The starting design was an antibody Fv, with heavy (HC) and light (LC) variable domains, set against the helices and loops of a DNA-binding protein from Thiomicrospira. All structures and binding effects described here were inferred by computation, not observed in experiments.

Target sequence: MAKPPICKIDQALGKRIQLRRKELGCSAEKLSESIGVSQQQFSRYERGNSKLTASQLINIAHATDTPIGWFSLDIPPDKPFSLIAENNNQYQSFASRELFSRIEQVWPSLSIDQQRAVISVIDAFKLK

Starting design: VH: EVQLVQSGAEVKKPGESLKISCKGSGYTFDDFSIHWVRQAPGQRLEWMGSIDNLFNTPAYNQKFKDRFVFSLDTSVSTAYLQISSLKAEDTAVYYCARIVAPRSFYWGQGTTVTVSS VL: DIQMTQSPSSVSASVGDRVTITCSASQGISSLLNWYQQKPGKAPKLLIYHVNKLASGVPSRFSGSGSGTDFTLTISSLQPEDFATYYCQYIGYYAWTFGGGTKLEIK

Modelled complex:
């Protein structure tokens, strides 16, 4: 199964990861070690030249003590200038569709513990 | 050091138009998400919407979907808010704001707009 | 369509007092909630980000707490420079929502 192509969402996520890391005064070397990737691969994530997995994004959020929703702030909806979204599985922004596609592609390959971690993050956004 | 510098105060009559500028400086790598916030005299802060240069798609609070236009000129690191067909209720201070990182929020100094006949 | 309700709308207090300001969301929200201080004629200044984390240079007498729908800003020992208006802000999803503000005045 081929991965989706690199897109503007990957660039936005990578940029926000870099900005938070720099705000914390954390080196790319240190953060890449804490999430188990080479510094070279981490640099690709920050530039948006490689796609993050859901588990890697969760690990970055934990390592930086940052709510995961921070990294996707201000990604614009693909609906016409309405900020109100119906609670409907049929109705998705282009940004939401891209993020869901990433989850969909990797979900079968995640362990049950990794799947539970993803659900825990989703539950945190719903605020329980 | 990051700064957002807005254009000066405006006194206008109903029916006129104006364009507020918000020039960014002091940063070497940009995420150009600029938010606009209005504060009428004695009132709360009110989010109007945002625009960014990566997606180049403005998002408007539904209250401000008419008469208010956001734009960017990335060549001079400047965001604009254009207001047409001004009304007395548009009298307010208009702020631009940018989030660079969770604790790196930057606000312009505000542009006072007075609309009176 | 989330609304943030702040209370009280104003409070009169003395230097040294402990002051608590609350912010309630119309539905459960994430921890992307901030607190601002605004003095007359000035832009808002970030005090607390993500519920309970102090912004740079903010004195430790400021603290934040809460989750779900109810959030609190506390000033443990009020100082003369703390008399201002305080706003909560939720930045989740793709829109910003501000509370109505709480004006803190000297008694």
């Amino acid at each position: 199964m081929a991965k989706p192509p690199i897109c503007k969402i990957d660039q936005a996520l990578g940029k926000r990861i870099q900005l938070r890391r720099k705000e914390l005064g954390c080196s790319a070397e240190k953060l890449s070690e804490s999430i188990g990737v080479s510094q070279q691969q981490f640099s690709r994530y920050e530039r948006g030249n490689s796609k993050l997995t859901a588990s890697q994004l969760i690990n970055i959020a934990h390592a930086t003590d940052t709510p995961i929703g921070w990294f996707s702030l201000d990604i614009p909806p693909d609906k016409p200038f309405s900020l109100i979204a119906e609670n409907n599985n049929q109705y998705q922004s282009f940004a939401s569709r891209e993020l869901f596609s990433r989850i969909e592609q990797v979900w079968p390959s995640l362990s049950i513990d990794q799947q539970r971690a993803v659900i825990s993050v989703i539950d945190a956004f719903k605020l329980k | 050091e990051v700064q957002l510098v807005q254009s000066g105060a405006e006194v206008k009559k109903p029916g006129e138009s104006l364009k507020i500028s918000c020039k960014g400086s002091g940063y070497t790598f940009d995420d150009f998400s600029i938010h606009w916030v209005r504060q009428a005299p004695g009132q709360r802060l009110e989010w109007m919407g945002s625009i960014d240069n990566l997606f180049n798609t403005p998002a408007y609070n539904q209250k401000f979907k008419d008469r208010f236009v956001f734009s960017l000129d990335t060549s001079v690191s400047t965001a604009y808010l254009q207001i047409s067909s001004l009304k007395a209720e548009d009298t307010a201070v208009y702020y631009c704001a940018r989030i660079v990182a969770p604790r790196s929020f930057y606000w312009g100094q505000g542009t006072t707009v007075t609309v009176s006949s | 369509d989330i609304q943030m309700t702040q209370s009280p709308s104003s409070v009169s207090a003395s230097v040294g007092d402990r002051v608590t300001i609350t912010c309630s969301a119309s539905q459960g929200i994430s921890s992307l909630l901030n607190w601002y201080q605004q003095k007359p004629g000035k832009a808002p200044k970030l005090l607390i980000y993500h519920v309970n984390k102090l912004a740079s240079g903010v004195p430790s007498r400021f603290s934040g707490s809460g989750s779900g729908t109810d959030f609190t800003l506390t000033i443990s020992s009020l100082q003369p420079e703390d008399f201002a208006t305080y706003y909560c802000q939720y930045i989740g999803y793709y829109a910003w929502t501000f509370g109505g503000g709480t004006k803190l005045e000297i008694k």

With each chain numbered sequentially, HC residues 99 to 104 of CDR-H3 lay across target Leu19, Arg20, Glu23 and Trp70. In CDR-H2, HC Leu54 and Phe55 covered target Lys8 and Ala12, while HC Ser33 and His35 of CDR-H1 hydrogen-bonded to target Asp74. LC Leu32, His50 and Ile91 rested along the target stretch from Pro67 to Leu73, and LC Lys53 formed a salt bridge with target Asp65. This Fv was the first template, the running best from which each design was made and against which it was judged.

The first design, HC P102H with LC S30K, ranked far worse. HC Pro102 had nestled against target Arg20 and Trp70, whereas LC Ser30 in CDR-L1 only grazed target Ala124 and Leu127. Histidine is larger than proline and lacks its backbone constraint, which may have disturbed CDR-H3. The variant could not be placed reliably, however, and neither replacement could be singled out.

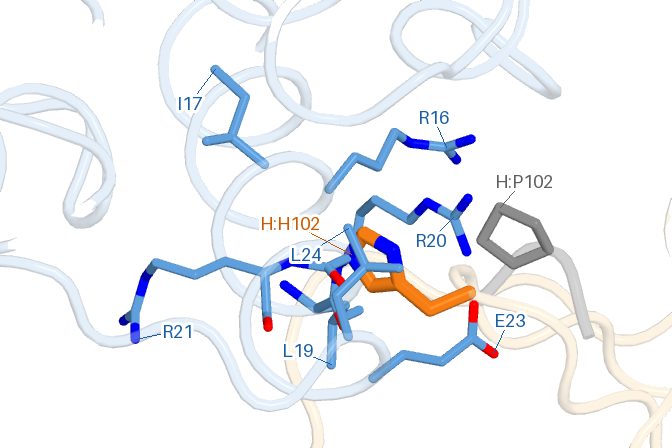
HC P102H laid onto the template's pose near target Arg20 and Glu23, with the old side chain gray, the new one orange and target residues blue. Throughout, dashed lines are the polar contacts of just the one model drawn; the description keeps to bonds found in a majority of the models.

LC I29L/Y94G was predicted to be neutral, so the template stayed. LC residue 29 exchanged packing on target Leu127 for a faint touch on Gln105, and LC residue 94 in CDR-L3 brushed target Leu73 instead of Ile75. The pose shifted, adding contacts that included a salt bridge from HC Arg103 to target Glu23. Gains and losses may have cancelled.

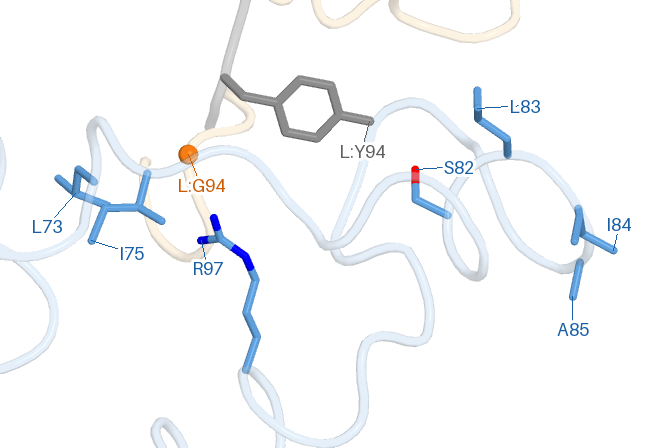
LC Y94G, with target Leu73, Ile75 and Ser82 to Ala85.

HC P102Y/R103L gave a large predicted loss. HC Arg103 had sat near the like-charged target Arg20, but it had also packed against and hydrogen-bonded to target Glu23. Leucine removes that repulsion but offers no polar side chain, and tyrosine adds bulk next door. No dependable pose emerged to show which mattered.

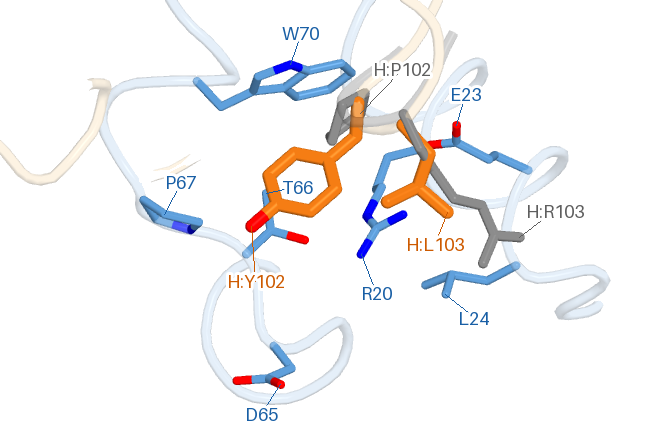
HC P102Y/R103L, with target Arg20, Glu23, Pro67 and Trp70.

Pairing HC R103H with LC S30Y ranked far lower, and the complex was too uncertain to interpret. The shorter histidine may have failed to reproduce arginine's hold on target Glu23, or tyrosine may have crowded a site where serine had hardly met the target.

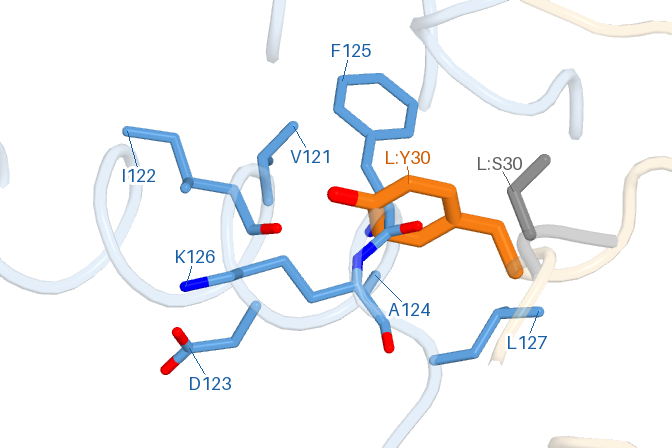
LC S30Y laid onto the template's pose, near target Ala124 and Leu127.

HC A101G with LC S30G was predicted to be strongly deleterious. HC Ala101 had leaned on target Glu23. Glycine removes that methyl group, and both replacements would make their loops more flexible. This was a plausible cost, although no trustworthy pose was available to confirm it.

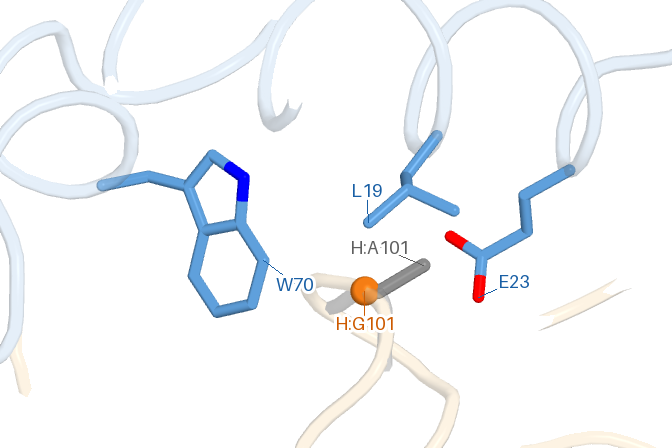
HC A101G laid onto the template's pose, with target Leu19, Glu23 and Trp70.

HC F55E with LC S30M was predicted to destabilize the complex greatly. The HC Phe55 ring had lain among target Lys8, Ala12, Ile75 and Pro76. Despite the lysine, this patch is largely nonpolar and probably suited a carboxylate poorly. The new contacts could not be established, and the LC replacement may have contributed.

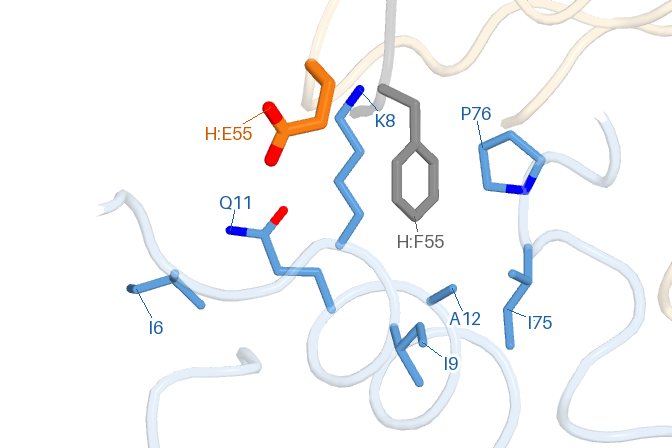
HC F55E among target Lys8, Ala12, Ile75 and Pro76.

LC I29V/Y93D ranked better and became the template. LC Ile29 had packed against target Leu127, and LC Tyr93 had skimmed target Leu73 and Asp74, yet neither new residue kept a steady contact. The benefit was therefore probably indirect. In the shifted pose, the backbones of HC Ile99 and Val100 hydrogen-bonded to target Arg16, and HC Arg103 gained a salt bridge to target Glu23. This apparently outweighed the loss of HC Asp31 packing on target Lys15 and of the HC Ser104 backbone bond to target Glu23.

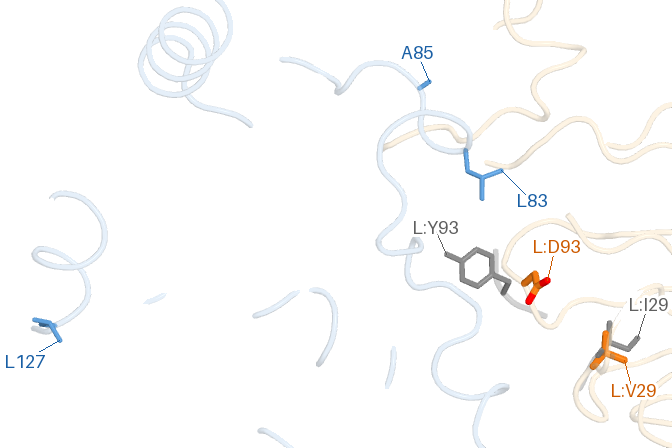
LC I29V/Y93D, with target Leu83, Ala85 and Leu127.

HC D31P/A59F brought a predicted gain and was carried forward. As the pose shifted again, HC Pro31 settled against target Lys15, which the aspartate had only brushed in the template. In CDR-H2, HC Ala59 had scarcely reached target Ile84 and Ala85, whereas phenylalanine packed against target Pro77. Aromatic rings pair well with proline, though the two replacements were not tested apart.

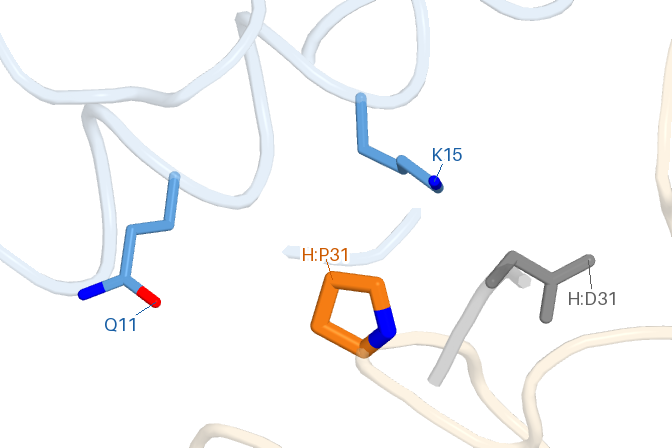
HC D31P near target Gln11 and Lys15, with the old binder laid onto the new pose.

HC P31D/S33F ranked far worse than this new template and yielded no reliable pose. HC Pro31 had rested on target Lys15, and HC Ser33 by now touched target Asp74 only lightly. Because earlier templates had accommodated HC Asp31, a bulky ring beside target Asp74 was the likelier problem.

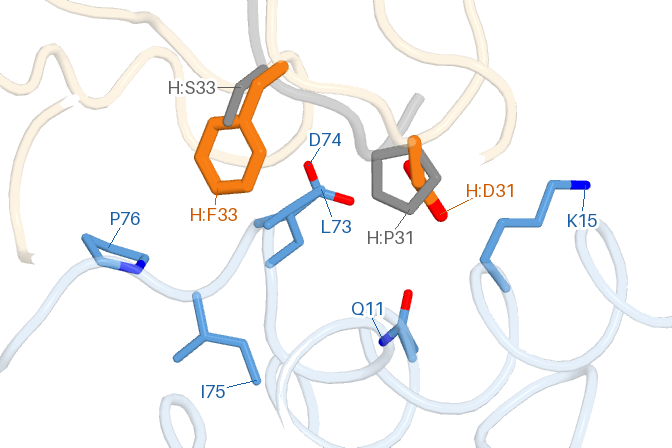
HC P31D/S33F laid onto the template's pose, with target Lys15 and Asp74.

A large predicted loss followed from HC S33G/F59W/R103G with LC Y94K. HC Gly33 remained marginal at target Asp74, and HC Trp59 spread across target Asp74 to Pro77. LC Tyr94 had come to cover that same stretch, but lysine instead hydrogen-bonded to the backbone of target Ser72 and Ile75. HC Gly103 kept only a backbone bond to target Glu23, and the altered pose lost the CDR-H3 bonds to target Arg16. The broader tryptophan contact seemingly could not compensate.

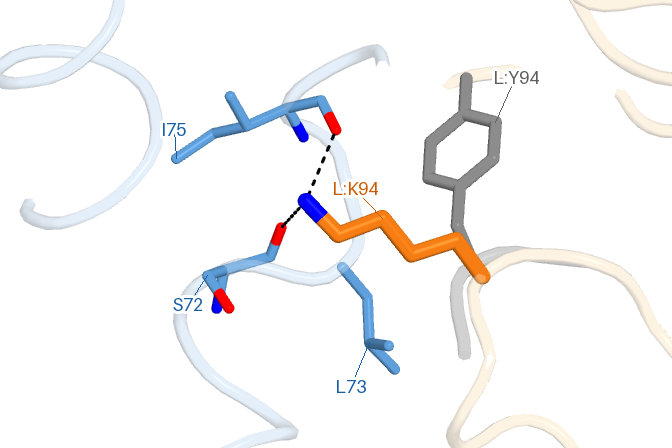
LC Y94K near target Ser72, Leu73 and Ile75, with the old binder laid onto the new pose.

HC F32S with LC L32I ranked far lower. HC Phe32 had made no lasting target contact, and serine just grazed target Leu19. LC Ile32 retained leucine's contacts with target Pro67 and Gly69 but lost Trp70. The pose moved, and the bonds to target Arg16 disappeared. Isoleucine's branching may have fitted poorly, or the phenylalanine may have supported the HC loops.

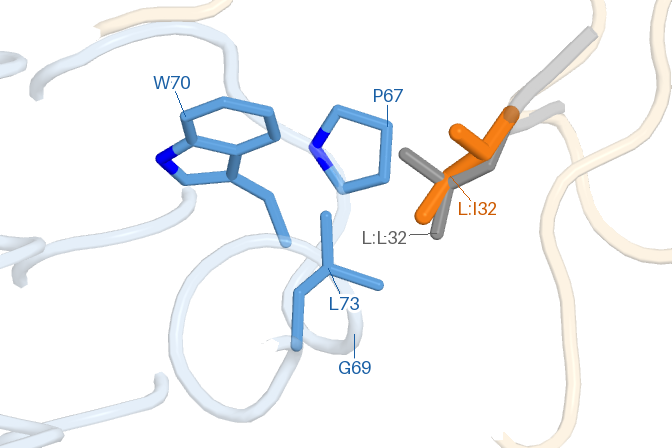
LC L32I, with target Pro67, Gly69, Trp70 and Leu73.

HC P31D/S33P/I99V/V100G was predicted to be beneficial and became the template. The restored HC Asp31 both packed against target Lys15 and formed a salt bridge with it, while HC Pro33 met target Asp74 more fully than serine had. HC Val99 packed against target Arg16 instead of Trp70 and Leu73, and HC Gly100 ceded target Leu19 to HC Ala101. Both smaller residues kept their backbone bonds to target Arg16. LC His50 also reached target Trp70, although HC Arg103 lost its salt bridge. Trimming CDR-H3 may have improved the fit, but the credit belonged to the whole set.

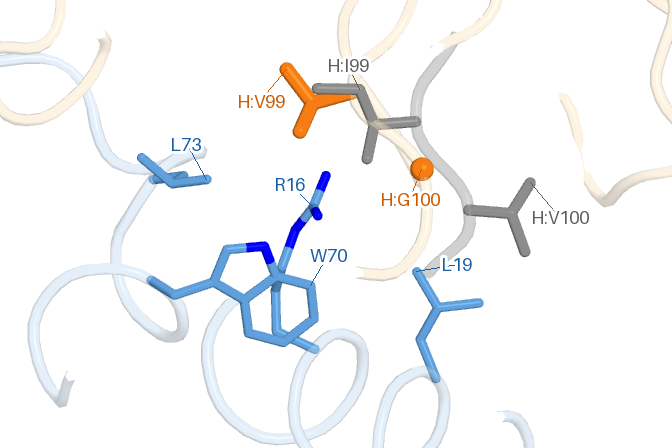
HC I99V/V100G, with target Arg16, Leu19, Trp70 and Leu73.

HC F32Y with LC Y94R ranked worse. In this template HC Phe32 lay against target Lys15, Arg16 and Leu19, and tyrosine lost the Arg16 contact. LC Tyr94 had spanned target Leu73 to Pro77, whereas arginine reached only Pro77. A flexible, charged side chain probably covered this loop less well than a ring.

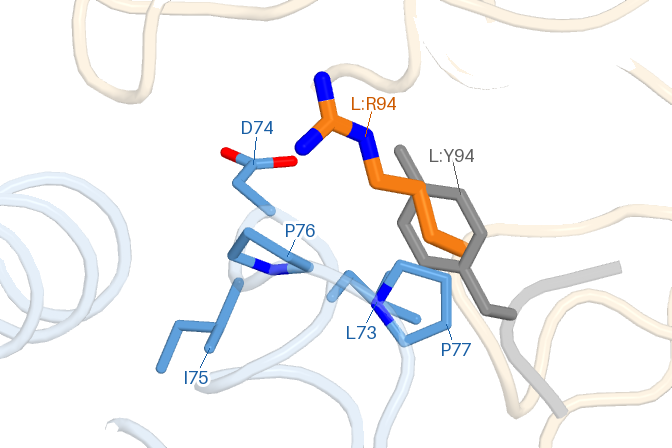
LC Y94R beside target Leu73 to Pro77.

HC P102Y with LC Y94W was predicted to destabilize the complex. HC Tyr102 retained target Arg20 and Trp70, adding Thr66, Pro67 and a backbone bond to Glu23. However, the pose shifted: LC Trp94 lacked tyrosine's contact with target Leu73, HC Phe32 lost target Arg16, and LC Leu32 and His50 lost target Gly69 and Pro67, respectively. The larger rings may have displaced their neighbours.

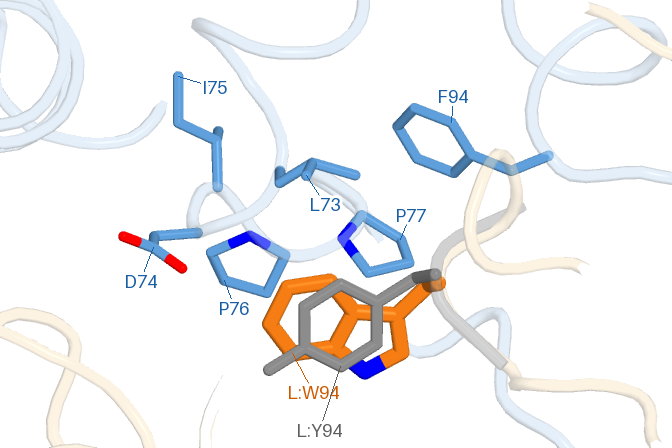
LC Y94W near target Leu73 to Pro77, with the old binder laid onto the new pose.

The best design overall carried HC S33P/A59F/I99V/V100G and LC I29V/Y93D. It ranked far better than the start, and its interface was predicted with confidence.

Final design: VH: EVQLVQSGAEVKKPGESLKISCKGSGYTFDDFPIHWVRQAPGQRLEWMGSIDNLFNTPFYNQKFKDRFVFSLDTSVSTAYLQISSLKAEDTAVYYCARVGAPRSFYWGQGTTVTVSS VL: DIQMTQSPSSVSASVGDRVTITCSASQGVSSLLNWYQQKPGKAPKLLIYHVNKLASGVPSRFSGSGSGTDFTLTISSLQPEDFATYYCQYIGDYAWTFGGGTKLEIK

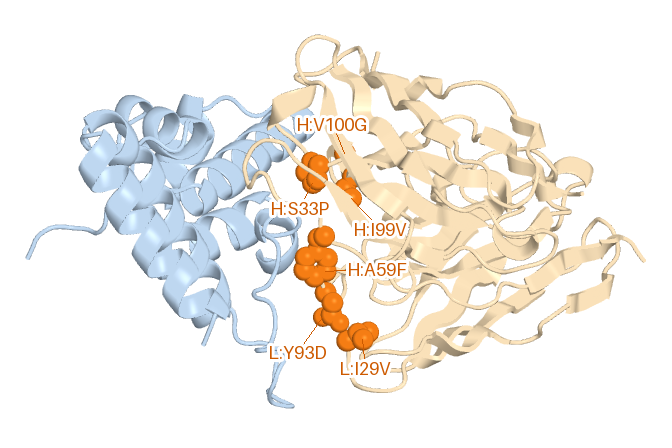
The whole final complex, with the target pale blue, the binder pale orange and side chains that differ from the start as orange spheres.

For this target, the predictions favored a CDR-H3 whose backbone hydrogen-bonded to target Arg16, with compact residues at HC 99 to 101, HC Pro102 against target Arg20 and Trp70, and HC Arg103 on target Glu23. They favored aromatic rings at HC 55, HC 59 and LC 94 along the target loop from Leu73 to Pro77. Around these, the preferred design placed HC Asp31 by target Lys15, HC Phe32 on the same helix, HC Pro33 by target Asp74 and LC Leu32 on target Trp70. HC Leu54 and LC Lys53 kept their contacts but were never varied.

The predictions disfavored designs with charge at HC 55 or LC 94, bulky rings at HC 33 or HC 102, or replacements of HC Phe32, HC Ala101, HC Arg103, LC Ser30 or LC Leu32. Since every design combined several replacements, these preferences applied to combinations, and extra contacts at one position did not ensure a higher rank.